# Fitting a nanobody to a bacterial AsnC-type protein

The nanobody covered a helix and the following loop on a bacterial HTH AsnC-type domain-containing protein, a surface mixing aromatic rings, polar side chains and exposed backbone. All structures and binding outcomes described here were computational predictions, not experimental measurements.

Target sequence: MDKIDRQILTILSQNSKLTNKEIGAIIHLTGQAVGNRIAHLQQNGTIQRFKIEIKYSQTQFIRVFMDSNKYKDFEHFANAYQEVTAVYKVSGQACYLLVSHFAGNTLAEFIEALSKWARYSVETVIADKTVPVKIDDSFTN

Starting nanobody: QVQLQESGGGLVQPGGSLRLSCAASGTAYRLRGLGWYRQAPGKERELVASINSRSRTDYAESVEGRFTISRDNVKNTLYLQMNSLKPEDTAMYYCRDYTRNSWGQGTQVTVSS

Predicted complex (target, then binder):
């Protein structure tokens, strides 16, 4: 993967609805050259899929500390909730990190169910302080 | 509370097909994870297939390519399509709701000549 491929990936990560011509205008390539590179990046698996970024009203990071070896059953439990959008098996003290978006009293109901599996800690996002990457910051030098 | 009722089991010859159904009453199938398990006499209950709240499926290696799990959210019904049945598939088949840890009563599948 070369510098041009990295520029294309950066641009797509910020706005994947840009046309190949529009991307080409930014990085000084034809739309066809951009299209060929994107097709190769999809074919070789560097681009796995296109997704949207959803703004959720609530976000929680839940650390899960299991006392048992029933990991597969726990994973099925966690993935049964639509509000749980990621289930990571992690290194360190916790066994799993969940990313979830429960709102209202549904968090309390989920935590009641979770407590039967494991001990846990919950961190609720107060504010997202991420600074977006500007497209013109990518690779001009 | 969720009540789960399996049906569609029976006697079938090797190579045959069956479709199991699991009907749920209550709110079980909306945004929920479900699975099919089986238990042969003298053996532990084992996972056959599962489907999560986003319709992602997982299969036991012994049934992959032969069995298909699906659901109908309008009817609140979970299905297991079983093709190319083998004598080793003989077991009581149960459905499970993971969020409530609820089980159905089971339906017998017997594969013999």
């Amino acid at each position: 993967m070369d510098k041009i491929d990295r520029q294309i990936l950066t641009i797509l990560s910020q706005n994947s609805k840009l046309t190949n011509k529009e991307i080409g205008a930014i990085i000084h390539l034809t739309g066809q050259a951009v299209g060929n590179r994107i097709a190769h990046l999809q074919q070789n698996g560097t681009i796995q899929r296109f997704k949207i970024e959803i703004k959720y009203s609530q976000t929680q990071f839940i650390r899960v500390f299991m006392d048992s070896n029933k990991y597969k059953d726990f994973e099925h439990f966690a993935n049964a909730y639509q509000e749980v959008t990621a289930v990571y098996k992690v290194s360190g003290q916790a066994c799993y990190l969940l990313v979830s978006h429960f709102a209202g009293n549904t968090l309390a109901e989920f935590i009641e169910a979770l407590s039967k599996w494991a001990r846990y800690s919950v961190e609720t996002v107060i504010a997202d302080k991420t600074v977006p990457v500007k497209i013109d910051d990518s690779f001009t030098n | 509370q969720v009540q789960l009722q399996e049906s569609g089991g029976g006697l079938v010859q090797p190579g045959g097909s069956l479709r199991l159904s699991c009907a749920a009453s209550g709110t079980a199938y909306r945004l929920r994870g479900l699975g099919w398990y089986r238990q042969a006499p003298g053996k532990e209950r084992e996972l056959v297939a599962s489907i999560n709240s986003r319709s992602r499926t997982d299969y036991a290696e012994s049934v992959e390519g032969r069995f298909t799990i699906s659901r109908d959210n309008v009817k609140n019904t979970l299905y297991l399509q079983m093709n190319s049945l083998k004598p080793e598939d003989t077991a009581m088949y149960y459905c499970r709701d993971y969020t409530r840890n609820s089980w159905g009563q089971g339906t017998q599948v017997t594969v013999s000549s």

Residues are numbered sequentially along each chain, without an antibody numbering scheme. Initially, the binder's CDR2 met target Asn79, Ala80, Gln82 and Val84. In CDR3, Arg96 formed a salt bridge with target Asp73, Tyr98 lay against His76 and Phe77, and Thr99 against Ala80 and Tyr81. Each design changed the binder of the best design so far and was compared with it.

## Design 1: S53K and Y98I

S53K with Y98I scored below the starting design. Binder Ser53 had hydrogen-bonded to the backbone of target Asn79 and touched Ala80, while Tyr98 covered His76 and Phe77. The variant could not be placed reliably. Either a long lysine in a close polar contact or the loss of the aromatic ring may have been responsible.

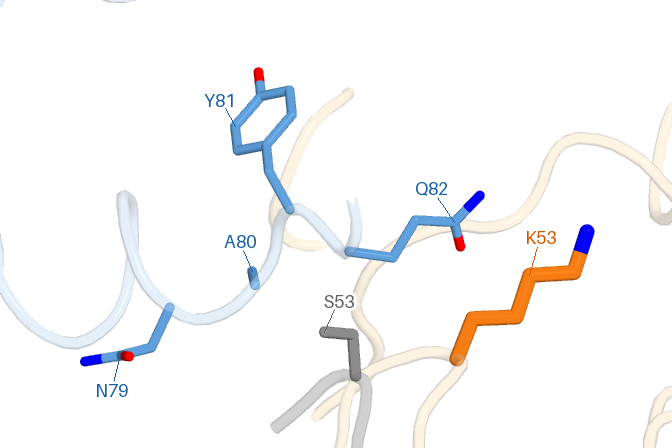
S53K near target Asn79, Ala80, Tyr81 and Gln82, with the old side chain gray, the new one orange and target residues blue. In every panel, a dashed line is a polar contact in that particular model; a bond that most other predictions lack is treated as absent in the text.

## Design 2: L31F and R32A

The CDR1 changes L31F and R32A were disfavored by the calculation. Binder Leu31 had made no consistent contact, and Arg32 only grazed target Ala80. With no dependable pose for the variant, these sparse contacts left the result unexplained.

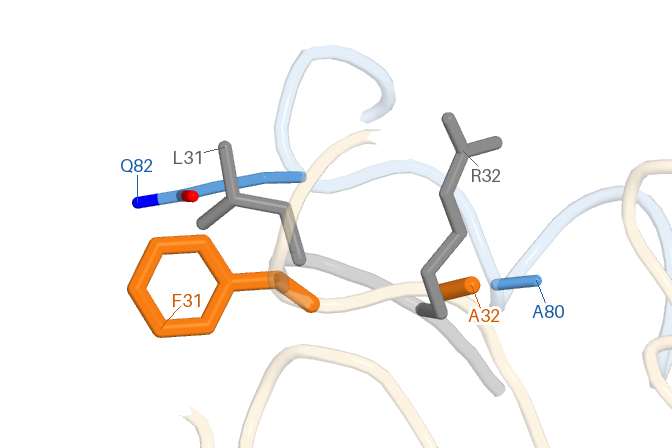
L31F and R32A with target Ala80 and Gln82.

## Design 3: S50Y and R54L

Together, S50Y and R54L gave a predicted gain. In CDR2, Ser50 had scarcely reached target His76, whereas Tyr50 lay against it and hydrogen-bonded to the backbone of His76 and Ala80. Leu54 rested on target Gln82, giving up the arginine's bonds to the backbone of Gln82 and Val84. Binder Asn52 replaced Ser53 in bonding to the Asn79 backbone, and binder Asp58 gained a hydrogen bond to His76.

Tyrosine plausibly filled a gap, although this pair could not separate the two effects. Both changes were carried forward.

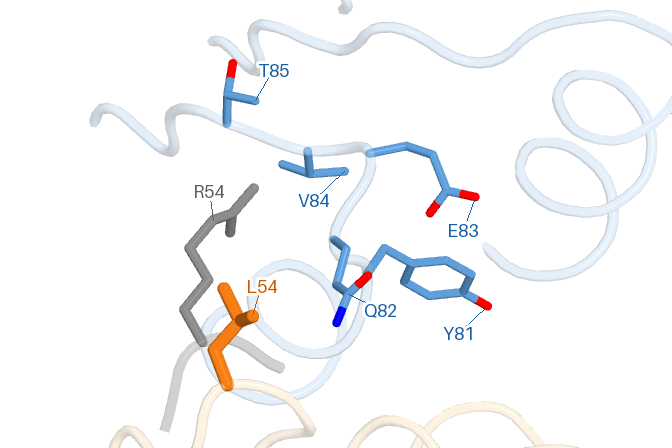
R54L beside the target stretch from Tyr81 to Thr85.

## Design 4: Y50D and N52D

Y50D and N52D were expected to reduce affinity sharply. Binder Tyr50 and Asn52 had both hydrogen-bonded to the target backbone, and no reliable pose emerged without them. Aspartate normally cannot donate a hydrogen bond, so these neighboring negative charges may have been poor partners for backbone carbonyls.

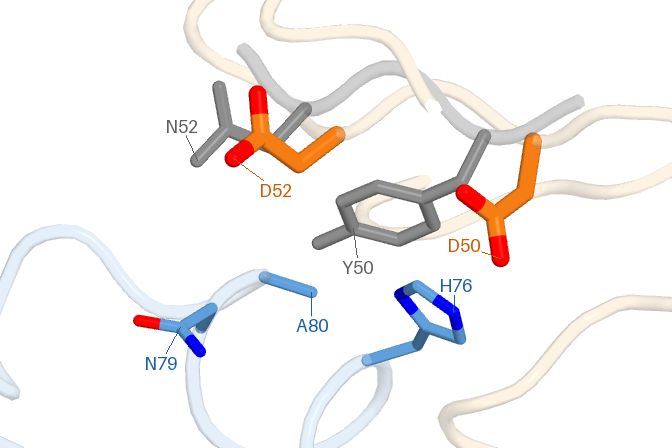
Y50D and N52D near target His76, Asn79 and Ala80.

## Design 5: N52Q and T99V

Combining N52Q and T99V produced a predicted loss. Binder Gln52 kept the bond to the backbone of target Asn79 and added contact with Ala80. Val99, like threonine, lay against target Tyr81. The contacts offered no clear reason for the loss.

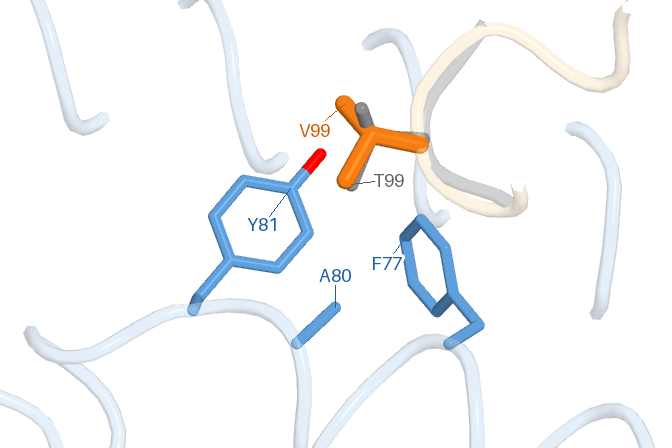
T99V with target Phe77, Ala80 and Tyr81.

## Design 6: L54R and T99V

L54R with T99V scored about level with the best design so far, which was kept. Binder Arg54 retained contact with target Gln82 and bonded to the backbone of Asn79 and Gln82. Ser53 also met Gln82, and Val99 stayed against Tyr81. Unless the changes offset each other, this pointed to Gln52 as the liability in design 5 and Tyr50 as the asset in design 3.

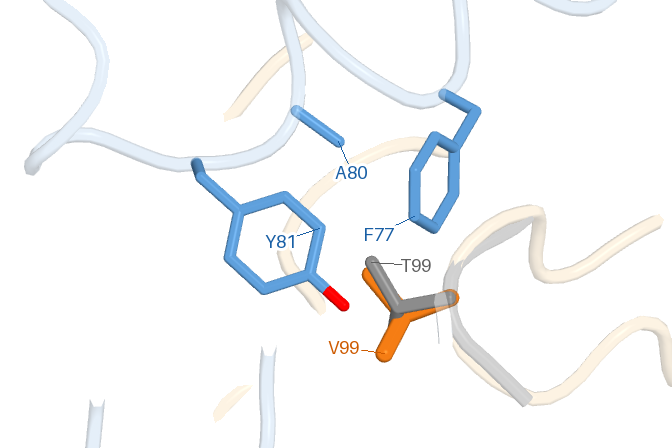
T99V beside target Phe77, Ala80 and Tyr81.

## Design 7: G33L

G33L alone brought a large predicted loss. Gly33, in the binder's CDR1, had just brushed target Ala80, and the leucine variant found no convincing pose. Glycine's lack of a side chain probably let the target helix approach closely, although its backbone flexibility may also have mattered.

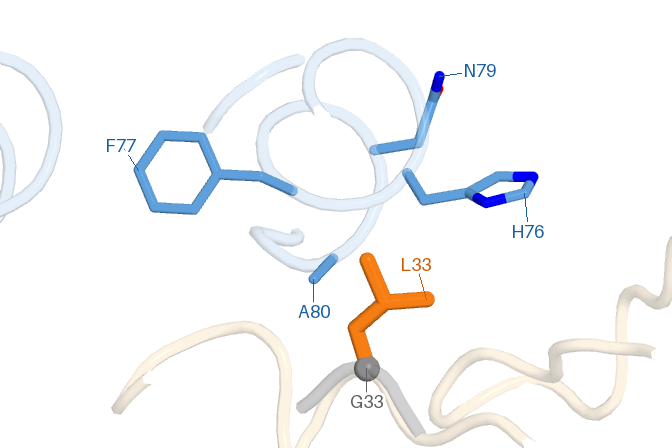
G33L laid onto the earlier design's pose, near target His76, Phe77, Asn79 and Ala80.

## Design 8: Y50L and L54S

The pair Y50L and L54S scored below the best design so far. Binder Leu50 still touched target His76 but lacked a hydroxyl for the backbone bonds, and Ser54 hardly reached Gln82. Ser53 gained a bond to the backbone of target Ala80. However, framework Tyr37 lost its hydrogen bond to target Asp73, and Asp58 its salt bridge with target Lys72, suggesting that the disturbance spread along the helix.

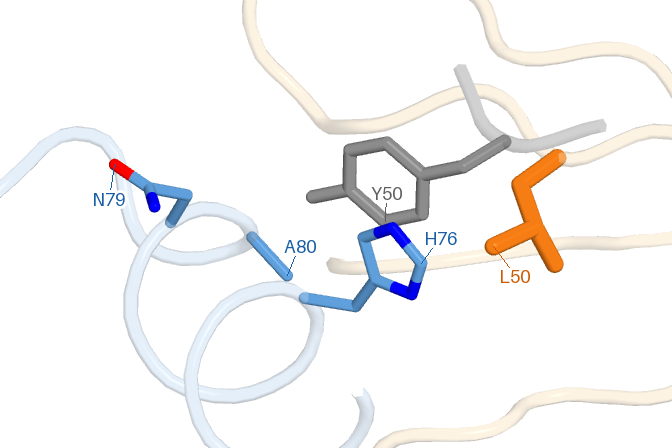
Y50L with target His76, Asn79 and Ala80.

## Design 9: L54T

L54T left predicted affinity essentially unchanged and was not adopted. Binder Leu54 had rested on target Gln82, while Thr54 had no lasting contact. That packing therefore seemed to contribute little.

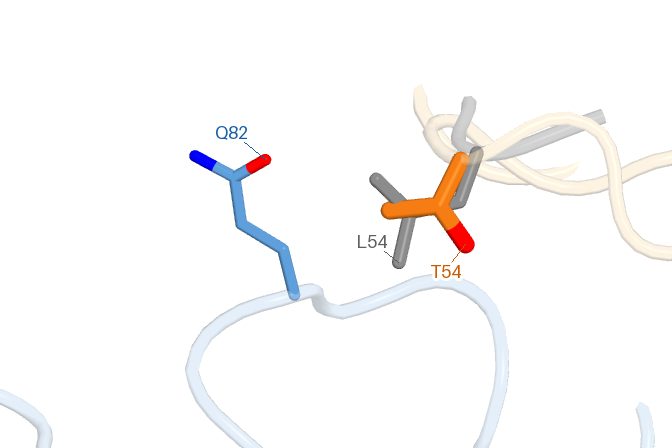
L54T next to target Gln82.

## Design 10: R32P

R32P was disfavored by the calculation. In the best design so far, binder Arg32 lay along target Ala80 and Tyr81 and formed a salt bridge with Glu83. Proline only skimmed Ala80. Binder Arg30 took over the salt bridge and Ser53 met Gln82, but this apparently did not make up for the lost packing or a stiffer loop.

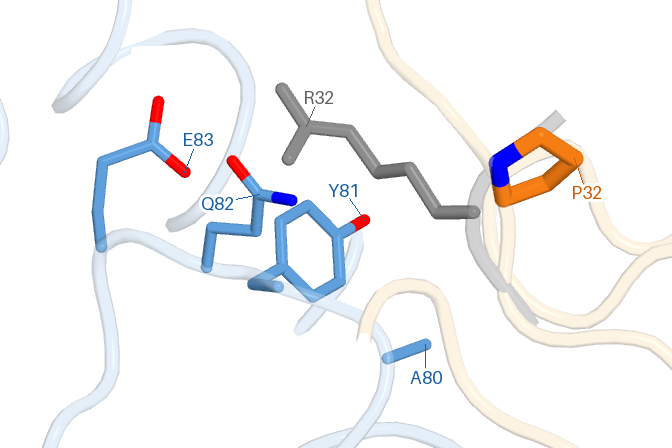
R32P near target Ala80, Tyr81, Gln82 and Glu83.

## Design 11: N52T and D58W

N52T and D58W together scored far below the best design so far. Binder Asn52 had bonded to the backbone of target Asn79, while Asp58 paired with Lys72 and hydrogen-bonded to His76. The variant's placement was uncertain. Replacing a small acid with a bulky neutral ring could have been costly, but so could the shorter reach of threonine.

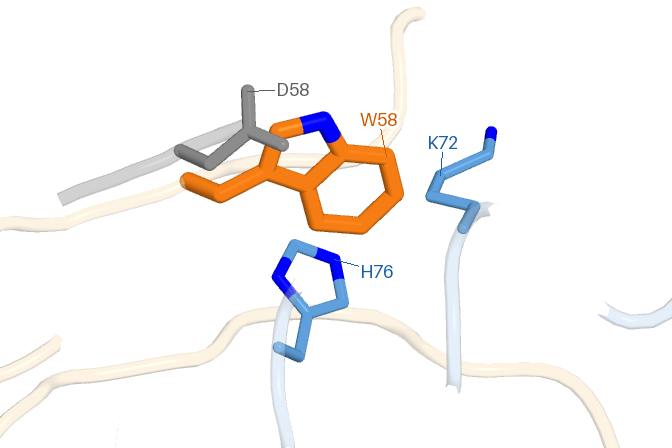
D58W with target Lys72 and His76.

## Design 12: G33D and T99V

For G33D with T99V, the predicted loss was large, and no trustworthy pose resulted. Binder Gly33 had sat close to target Ala80, and Thr99 against Tyr81. Since Val99 was tolerated in design 6, Asp33 was the likelier cause. Like leucine, it added a side chain where there seemed to be no room.

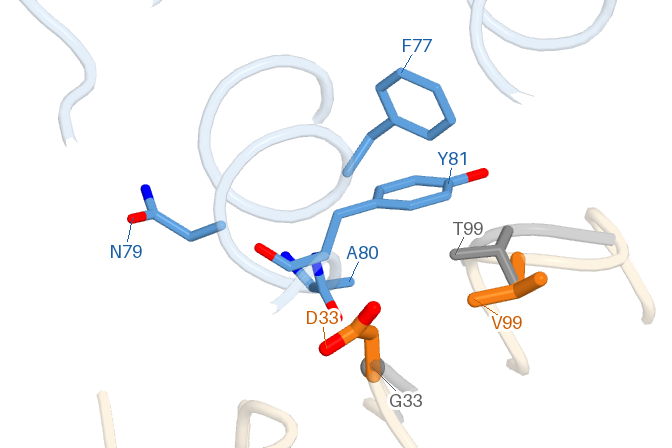
G33D and T99V laid onto the earlier design's pose, with target Phe77, Asn79, Ala80 and Tyr81.

## Design 13: R32W and D58S

R32W plus D58S was strongly disfavored by the calculation. The changes removed the binder charges that had paired with target Glu83 and Lys72, respectively, and the complex could not be modelled with confidence. Those salt bridges may have helped orient the binder, though tryptophan's bulk was another possible cause.

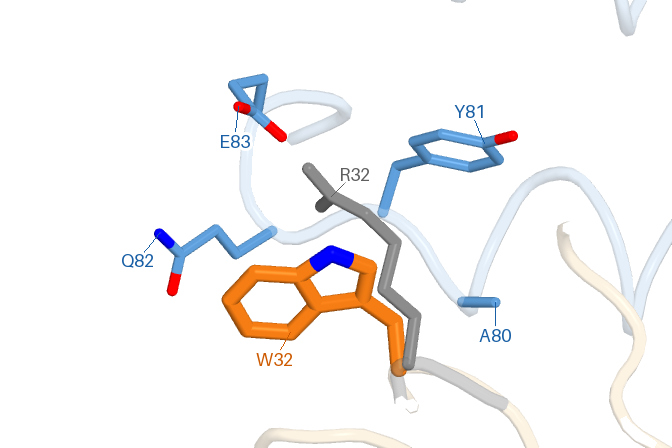
R32W beside target Ala80, Tyr81, Gln82 and Glu83.

## Design 14: T99I

T99I made no appreciable predicted difference and was not retained. Binder Ile99 kept the contact with target Tyr81 and also reached Ala80, while binder Arg32 lost its contact with Tyr81. The larger side chain appeared merely to redistribute the packing.

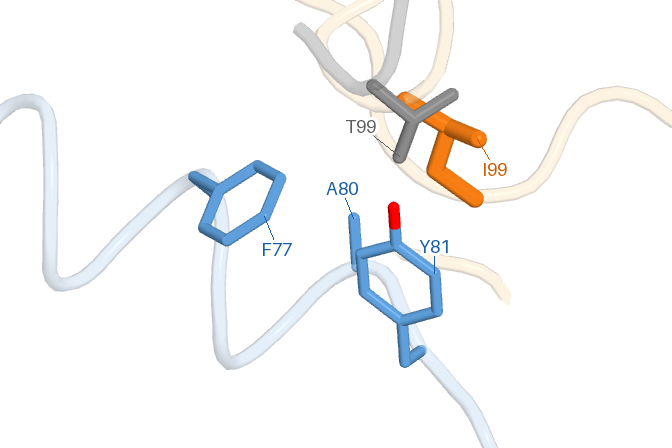
T99I near target Phe77, Ala80 and Tyr81.

## Design 15: Y50T

Y50T was expected to reduce affinity. Binder Tyr50 had covered target His76 and bonded to the nearby backbone, whereas the threonine variant had no well-defined pose. A hydroxyl on a short side chain seemed insufficient, supporting a role for tyrosine's ring and reach.

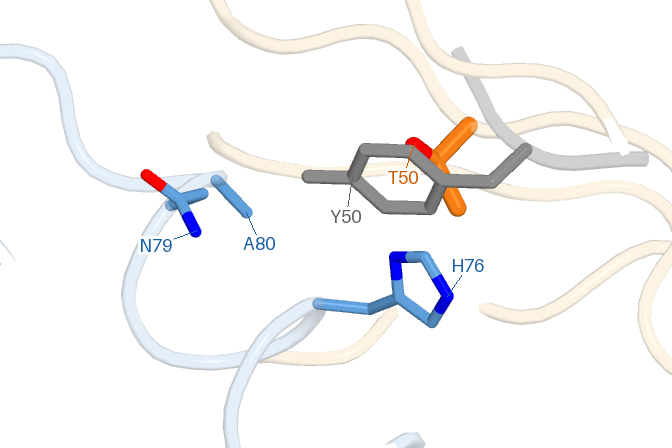
Y50T with target His76, Asn79 and Ala80.

## Design 16: N101K

N101K gave a large predicted gain and was kept. Asn101, in the binder's CDR3, had made no stable contact. Lys101 lay against target Lys116 and Trp117 and hydrogen-bonded to the Lys116 backbone. Binder Arg96 gained contact with Trp117, Tyr98 with Asp73, and Asn52 with Ala80. Meanwhile, Tyr50 lost its bond to the Ala80 backbone, and Thr99 its packing against Tyr81.

Lysine's long hydrocarbon stem suits an aromatic neighbor, and its amine can bond to a carbonyl. The benefit probably came from extending the interface onto this further helical patch.

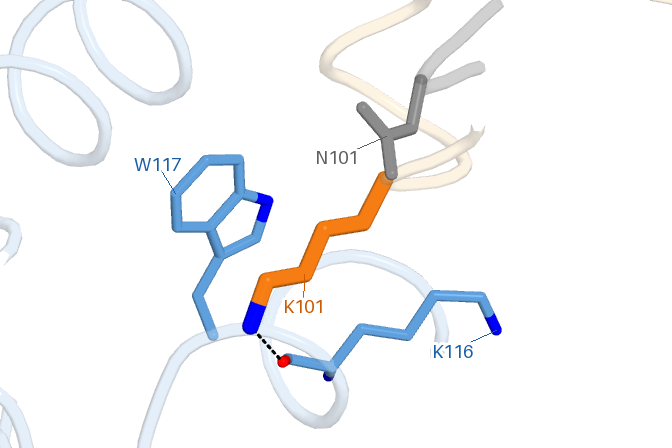
N101K beside target Lys116 and Trp117.

## What the target wants from a binder

Design 16 was the best overall, carrying S50Y, R54L and N101K. It scored far above the start, with moderate confidence in its predicted interface.

Final nanobody: QVQLQESGGGLVQPGGSLRLSCAASGTAYRLRGLGWYRQAPGKERELVAYINSLSRTDYAESVEGRFTISRDNVKNTLYLQMNSLKPEDTAMYYCRDYTRKSWGQGTQVTVSS

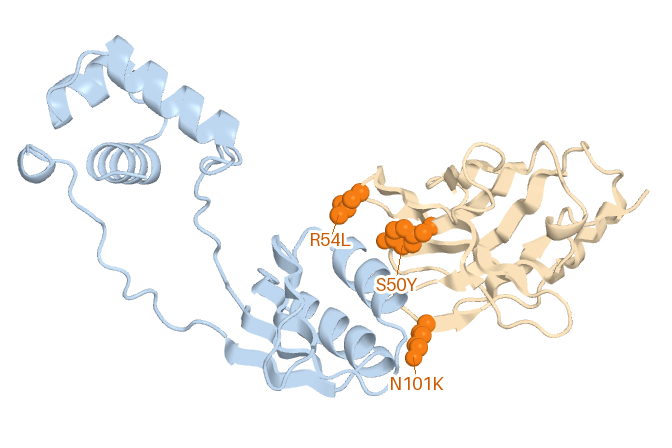
The whole final complex, with the target pale blue, the binder pale orange and side chains that differ from the start as orange spheres.

The predictions favored a long lysine at binder position 101, against target Lys116 and Trp117, and a tyrosine at 50, offering both a ring and a hydrogen bond at His76. Binder Tyr98 lay among target Asp73, His76, Phe77 and Trp117, though it was never changed alone. Complementary charges also featured in the final model: binder Arg32 with target Glu83, Asp58 with Lys72, and Arg96 with Asp73, to which binder Tyr37 also hydrogen-bonded.

Binder position 54 appeared to accept leucine, threonine or arginine, and position 99 threonine, valine or isoleucine, with little predicted effect. The calculations argued against adding a side chain at Gly33, shortening Tyr50 or putting proline at 32. Less directly, since the changes came in pairs, they favored keeping Asn52 and the charge of Asp58.